# Fitting a minibinder to glucosamine 6-phosphate N-acetyltransferase

An exposed strand edge offers backbone hydrogen bonds, while the surface around it mixes hydrophobic patches with charged side chains. A binder must cover the patches without stranding polar groups away from water. This is the problem that a site on glucosamine 6-phosphate N-acetyltransferase, from Pentapetalae, poses to a 73-residue minibinder.

Target: MRANFEDRFWELSALGDDHIISVVEDESSGKIIATGSIFIEKKFLRNCGKVGHIEDVVVDSNARGLKLGKKIIAFLTEHARLMGCYKVILDCSLENRAFYEKCGFKQKEIQMVKYFI

Starting binder: QDPLVRFEEDGRPFYLAQVPPGSERAIEAALRRRGEPVPANPEPPSEEARRIVLAVRREASELIEREGASPDD

Predicted complex (target, then binder):
């Protein structure tokens, strides 16, 4: 799978603004200490509306308490707004629910999954 | 919105960046400590800028694998 990383990266990059990744770098260390991504779903509903899907939001355990997760969420949410999305959604564990509620999200639906692997 | 922003939290400086598209030249400039904004329709990025952006994304993926879904403030 490592042999495919660069190919996948350029594949996702070809989606342009429909798939972006955000990072936070600590200036002093040069390390990436937080990240998140968003995918823009194009629909027929709501007069060909759009929905932003936030994925993979992570803050380095050594960088907690600096509001970096909220920074990432705010950036991705603004991207979705500028893209014309009528909503932004995500899935999270129960443990992370309080964090997303502080970011202004509300619980609406329950994720259902069927694994093939 | 600006694909590369410098900010401070608790007196510590950070960069928030979009990776990619359209941010390669801004990321290159920020790593050179200029902080210049990216034009709306930039020219194709340099080979070095593309390499830097790929390395940043690889590092972000390693963070995800190491920490899992950990958005905590």
């Amino acid at each position: 799978m490592r042999a495919n990383f660069e190919d996948r990266f350029w594949e996702l990059s070809a989606l342009g603004d429909d798939h972006i990744i955000s990072v936070v770098e600590d200036e002093s260390s040069g390390k990436i200490i937080a990240t998140g991504s968003i995918f823009i779903e194009k629909k027929f509903l709501r007069n060909c509306g759009k929905v932003g899907h936030i994925e993979d939001v992570v803050v380095d355990s050594n960088a907690r308490g600096l509001k970096l997760g909220k920074k990432i969420i705010a950036f991705l949410t603004e991207h979705a707004r500028l893209m014309g999305c009528y909503k932004v959604i995500l899935d999270c564990s129960l443990e992370n629910r309080a964090f997303y509620e502080k970011c202004g999200f509300k619980q609406k639906e329950i994720q259902m999954v069927k694994y093939f692997i | 919105q600006d694909p590369l922003v410098r900010f401070e939290e608790d007196g510590r400086p950070f960069y928030l960046a979009q990776v990619p598209p359209g941010s390669e030249r801004a990321i290159e400039a920020a790593l050179r400590r200029r902080g210049e904004p990216v034009p709306a329709n930039p020219e194709p990025p340099s080979e070095e800028a593309r390499r830097i952006v790929l390395a940043v994304r690889r590092e972000a993926s390693e963070l995800i694998e190491r920490e899992g879904a950990s958005p905590d403030d």

All structures and outcomes here come from computation, not from measurement. Each mutant is compared with its parent, the best design so far, and only improvements carry forward.

## Phenylalanine 14 to valine

Predicted binding by the Val14 mutant trails that of the parent. Phe14, on the binder's second strand, rests against target Val24, Asp26 and Ile33. The mutant cannot be placed reliably, but valine is plausibly too short to span this patch.

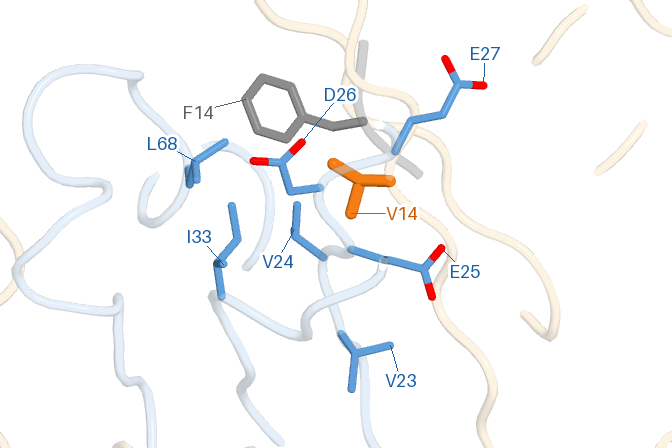
Phenylalanine 14 (gray, old) to valine (orange, new), overlaid on the parent's pose near target Val24, Asp26 and Ile33 (blue). Here and below, any dashes link polar atoms that lie close in one sampled model; a bond that most other predictions lack is treated as absent in the text.

## Alanine 17 to proline, proline 20 to leucine

With Pro17 and Leu20, the modelled complex seems more loosely bound, and its geometry is uncertain. In the parent, Ala17 hydrogen-bonds to target Ser22 and Val23, while Pro20 touches target Phe9 and Ser13. Proline lacks an amide hydrogen and may disrupt strand pairing at 17, though neither substitution is isolated.

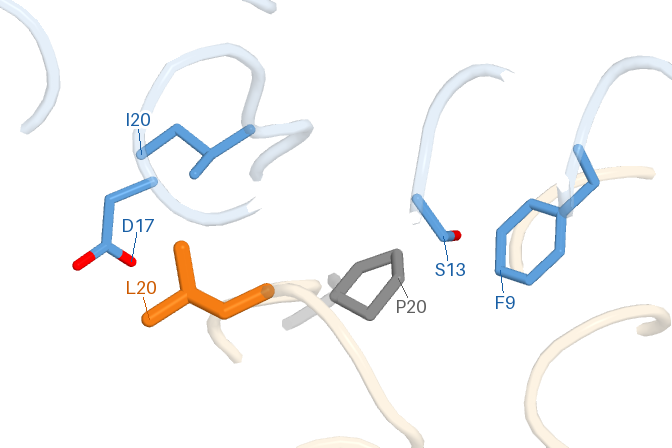
Proline 20 to leucine, near target Phe9, Ser13 and Ile20.

## Proline 20 to serine

The Ser20 mutant is predicted to bind more strongly. This loop residue leaves target Phe9 and Ser13 and only grazes Ile20, while binder Pro21 shifts from target Gly16 to Ser13. A small, less constrained residue may let the loop settle better. This mutant becomes the parent.

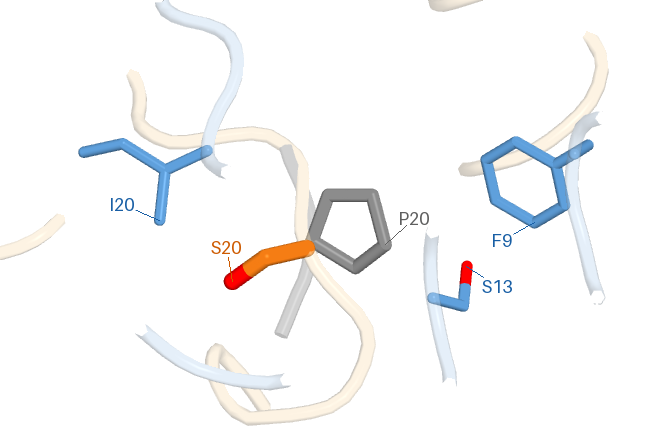
Proline 20 to serine, near target Phe9, Ser13 and Ile20.

## Glutamate 59 to arginine, isoleucine 64 to proline

Introducing Arg59 and Pro64 sharply lowers predicted affinity, leaving no dependable structure. In the parent's second helix, Glu59 hydrogen-bonds to the backbone of target Ile32, and Ile64 meets target Thr35, Asp56 and Val58. Charge reversal, a helix-breaking proline or both could be responsible.

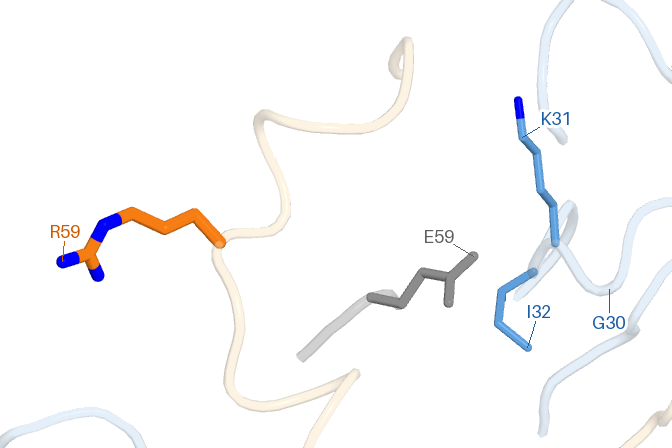
Glutamate 59 to arginine, overlaid on the parent's pose near target Lys31 and Ile32.

## Valine 5 to arginine, aspartate 72 to valine

If the binder takes on Arg5 and Val72, engagement is expected to be preserved. Arg5 reaches target Phe75, where valine has no steady partner, and tail position 72 stays against target Arg64. An added contact need not bring a gain.

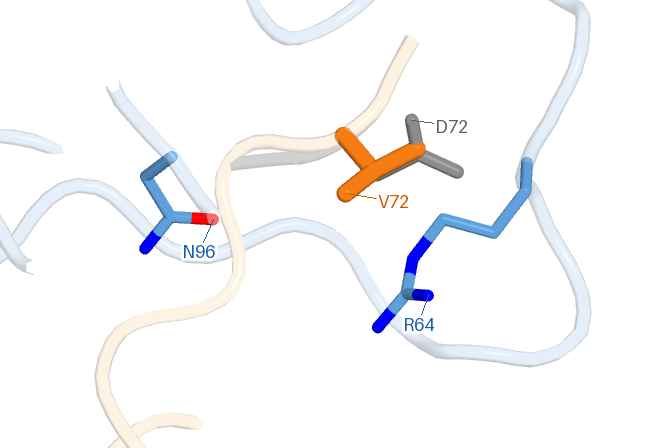
Aspartate 72 to valine, near target Arg64 and Asn96.

## Phenylalanine 7 to tryptophan, aspartate 10 to methionine

With Trp7 and Met10, computed affinity goes down. The larger ring keeps target Val24 and Lys71 but loses Leu68, while position 10 still touches target Leu66. Hydrogen bonds to target Glu27 and Ser22 also disappear, suggesting that added bulk disturbs the binder's neighbouring strand.

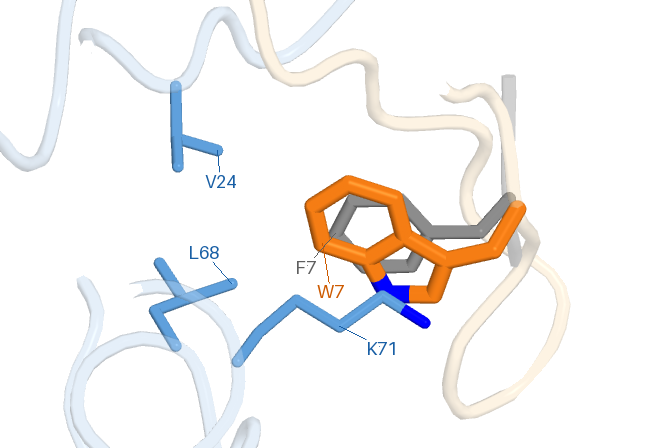
Phenylalanine 7 to tryptophan, near target Val24, Leu68 and Lys71.

## Leucine 63 to glycine, serine 70 to tyrosine

Predicted binding by this mutant falls far behind the parent's. Glycine abandons leucine's packing against target Ile33, Ala34, Val58 and Asp60, and may loosen the helix. Tyr70 trades backbone pairing with target Val59 for contact with Arg64. Either loss could matter.

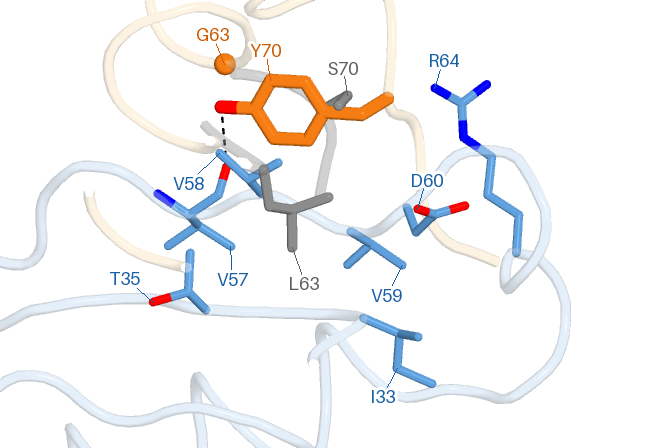
Leucine 63 to glycine and serine 70 to tyrosine, near target Ile33, Val58 and Arg64.

## Proline 71 to valine

With Val71, the modelled complex seems just as tightly bound. Valine retains target Val57, Asn96 and Phe99 but loses Tyr100, so proline's ring appears dispensable here.

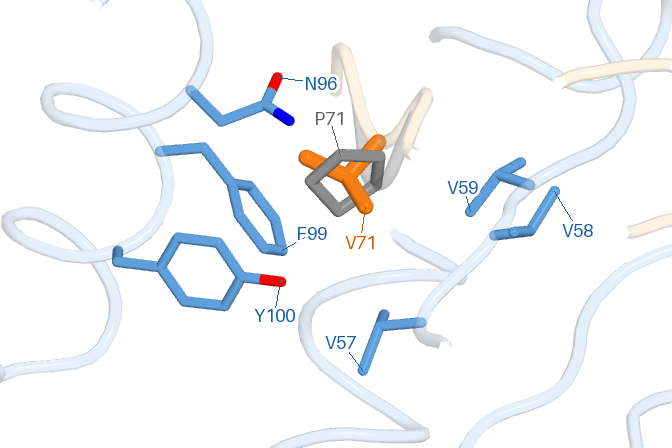
Proline 71 to valine, near target Val57, Phe99 and Tyr100.

## Glutamate 9 to aspartate, phenylalanine 14 to isoleucine

This mutant is expected to bind much less strongly. Asp9 still touches target Leu66, but Ile14 keeps only target Val24, losing Asp26 and Ile33. Binder Phe7 also slips off target Val24. As with valine, a branched side chain seems a poor replacement for the ring, although Asp9 may contribute.

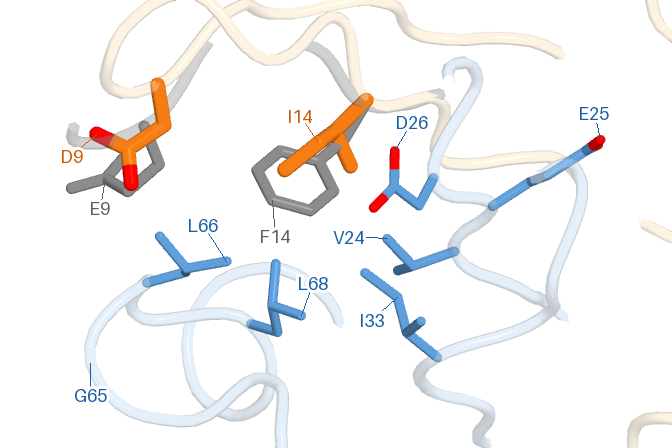
Glutamate 9 to aspartate and phenylalanine 14 to isoleucine, near target Val24, Ile33 and Leu66.

## Glutamate 59 to methionine

Introducing Met59 alone greatly lowers predicted affinity, and no trustworthy arrangement emerges. Like arginine, methionine cannot reproduce the carboxylate's hydrogen bond to the backbone of target Ile32, which suggests that this bond is an anchor.

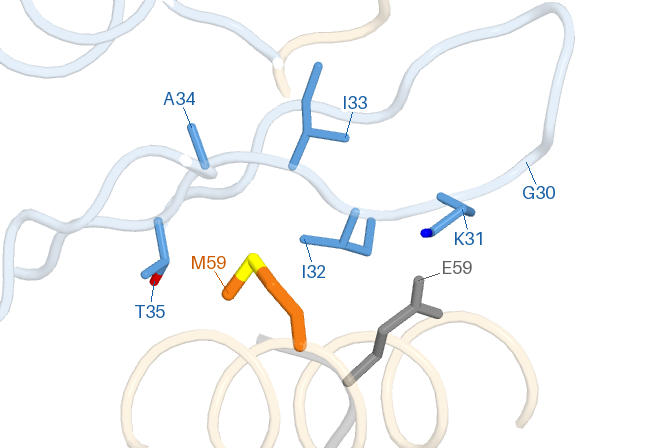
Glutamate 59 to methionine, near target Lys31 and Ile32.

## Glutamate 65 to arginine, aspartate 72 to valine

With Arg65 and Val72 in the binder, engagement is predicted to be unchanged. Neither residue at 65 has a steady target partner. Val72 swaps packing for a backbone hydrogen bond to target Arg64, and binder Asp73 bonds to target Gly69 and Lys70, without evident benefit.

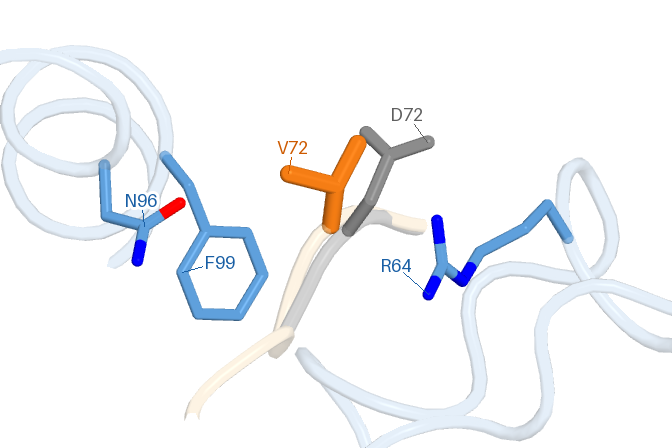
Aspartate 72 to valine, near target Arg64, Asn96 and Phe99.

## Arginine 6 to lysine, proline 71 to tyrosine

Under these substitutions, computed affinity holds steady. Lys6 preserves the salt bridge to target Glu27. Of proline's partners, Tyr71 keeps only target Asn96, and nearby backbone hydrogen bonds vanish, suggesting that this stretch of tail tolerates rearrangement.

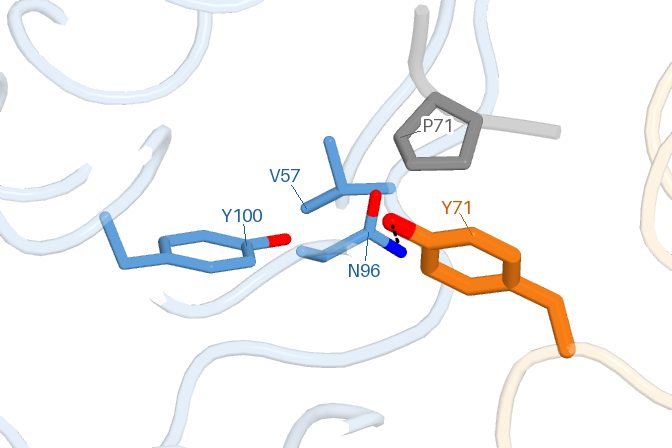
Proline 71 to tyrosine, with the parent overlaid on the new pose, near target Val57, Asn96 and Tyr100.

## Tyrosine 15 to tryptophan, aspartate 72 to valine

Predicted binding by this mutant surpasses the parent's. Trp15 keeps tyrosine's backbone pairing with target Glu25 and its contacts with Glu27. Val72 moves from target Arg64 to hydrophobic Val57 and Phe99, its backbone bonding to Asn96. Earlier Val72 mutants show no gain, so tryptophan or the combination may be responsible. Both substitutions carry forward.

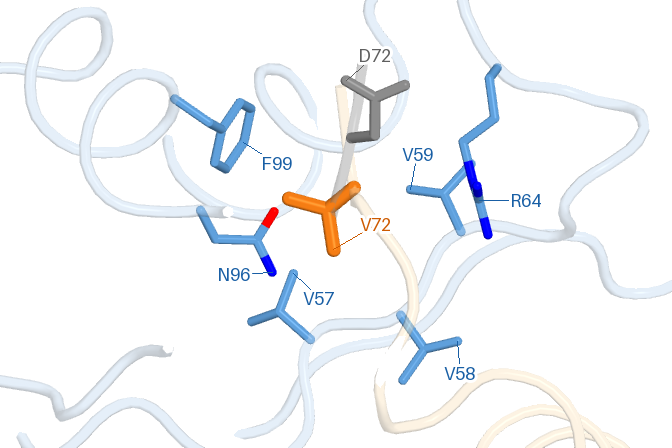
Aspartate 72 to valine, near target Val57, Arg64, Asn96 and Phe99.

## Glutamate 67 to tyrosine, proline 71 to lysine

With Tyr67 and Lys71, the modelled complex seems more loosely bound. Tyrosine keeps a hydrogen bond to target Ser61 but forfeits the salt bridge to Arg64. Lys71 loses proline's contacts with target Arg64 and Glu95, and binder Asp73 parts from target Lys102. Poorer charge pairing may explain the decline.

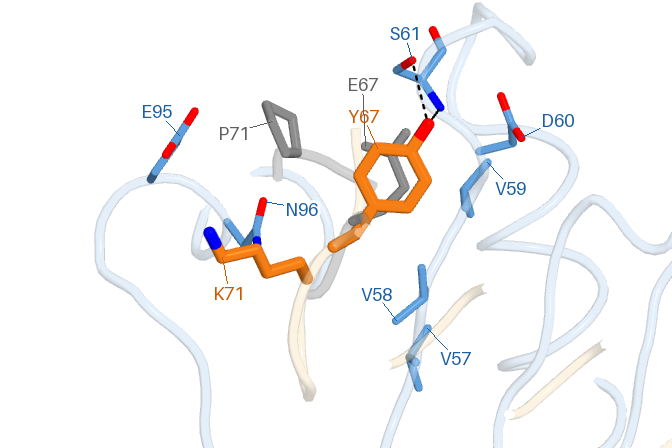
Glutamate 67 to tyrosine and proline 71 to lysine, near target Asp60, Ser61 and Glu95.

## Valine 56 to leucine, arginine 57 to leucine

The double leucine mutant is predicted to bind far more strongly. Leu56 keeps target Ile32 but loses Val23; Leu57 keeps target Ile21 but loses Phe5 and Phe9. These local contacts do not explain the gain. Leucine may stabilize the helix or avoid burying a charge. Elsewhere, binder Pro21 gains contact with target Leu12 and a hydrogen bond to Ser13, and binder Arg34 pairs with target Glu25. This is the new parent.

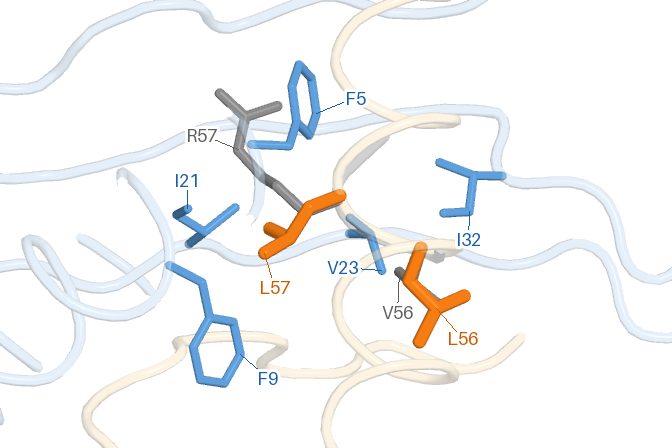
Valine 56 and arginine 57 to leucine, near target Phe9, Ile21 and Ile32.

## Glutamate 9 to leucine, leucine 63 to lysine

Introducing Leu9 and Lys63 steeply lowers predicted affinity. Leu9 gains target Leu68 but gives up a salt bridge to Lys67. Lys63 forms one with target Asp60 but loses Ala34 and Val58. Either exchange could be costly, since one removes a charge pair and the other puts charge beside hydrophobic residues.

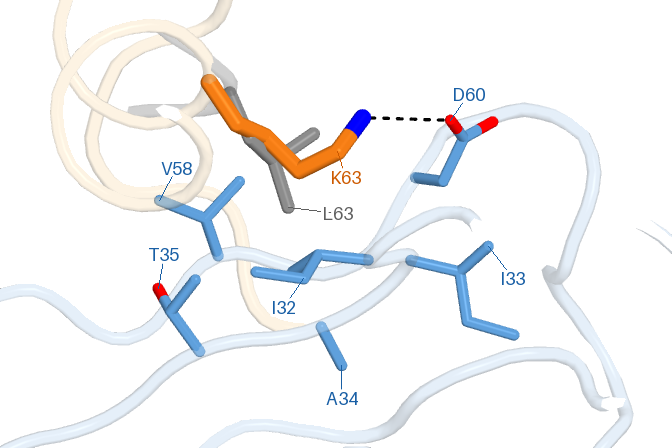
Leucine 63 to lysine, near target Ile33, Val58 and Asp60.

## Leucine 63 to phenylalanine, serine 70 to glutamine

If the binder takes on Phe63 and Gln70, engagement is expected to be impaired. The ring adds target Thr35 and Val59, and Gln70 hydrogen-bonds to target Arg64, which serine only brushes. However, salt bridges to target Asp60 and Lys67 disappear, perhaps because extra bulk shifts the binder.

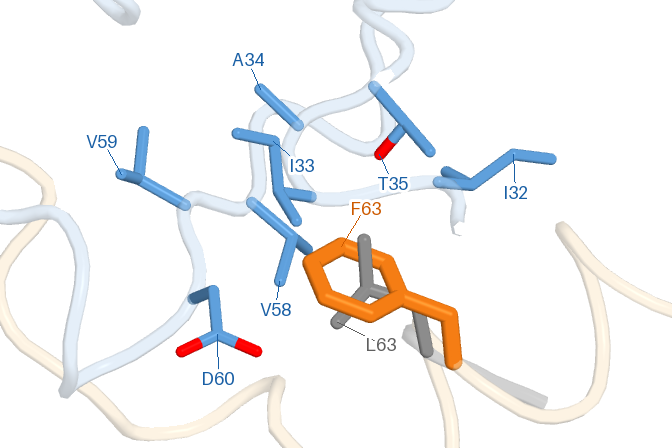
Leucine 63 to phenylalanine, near target Thr35, Val59 and Asp60.

## Valine 19 to isoleucine, arginine 33 to tyrosine

Under these substitutions, expected affinity goes down. Ile19 retains valine's contacts with target Ile21 and Val23. On the binder's first helix, Tyr33 replaces a salt bridge to target Glu25 with a hydrogen bond and packing. The lost charge may matter, as may binder Pro45 leaving target Phe9 and Trp10.

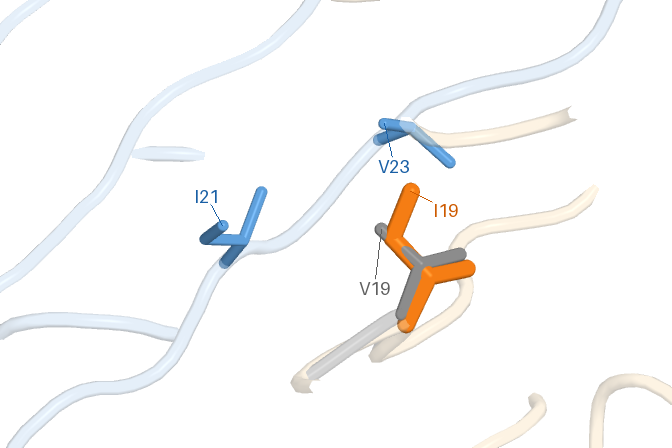
Valine 19 to isoleucine, near target Ile21 and Val23.

## Alanine 60 to leucine

Predicted binding by the Leu60 mutant trails the parent's by a wide margin. Alanine just skims target Val23, Ile32 and Thr35, whereas leucine presses on target Phe5 and Thr35. Distant contacts with target Leu12, Ser13 and Lys67 are lost, suggesting that leucine wedges the helix out of position.

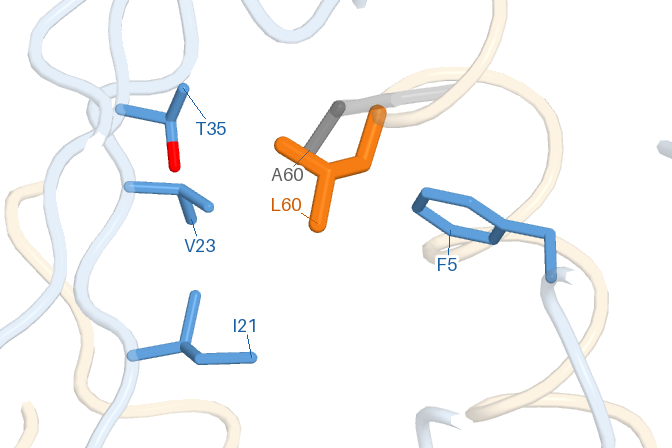
Alanine 60 to leucine, near target Phe5, Val23 and Thr35.

## What this target wants

The best design carries Trp15, Ser20, Leu56, Leu57 and Val72, and is predicted to bind far better than the start.

Final binder: QDPLVRFEEDGRPFWLAQVSPGSERAIEAALRRRGEPVPANPEPPSEEARRIVLALLREASELIEREGASPVD

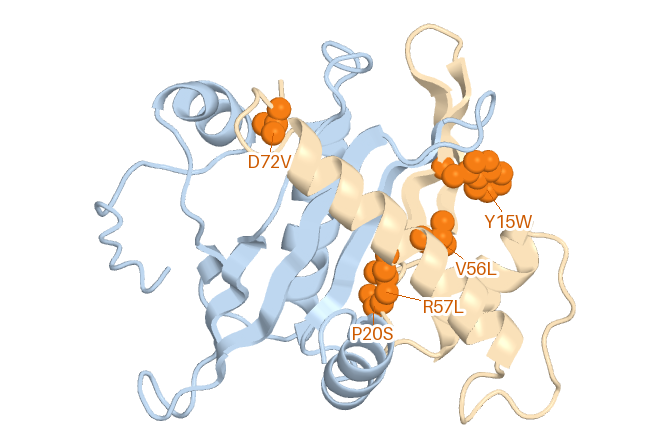
The final complex, with the target pale blue, the binder pale orange and the substituted side chains as orange spheres.

The predictions favor a binder strand whose backbone pairs with target Ile21 through Glu27, supported by phenylalanine at binder positions 7 and 14 and a small serine at 20. Along the binder's second helix, they favor glutamate at 59, alanine at 60 and leucine at 56, 57 and 63. Tryptophan 15 with valine 72 also fares well, as does keeping the charges at 9, 33 and 67, while position 71 tolerates some variety. Many of these preferences rest on paired substitutions.

They disfavor smaller aliphatic residues at 14, bulk at 60, loss of the carboxylate at 59 and, less certainly, proline at strand position 17 or helix position 64.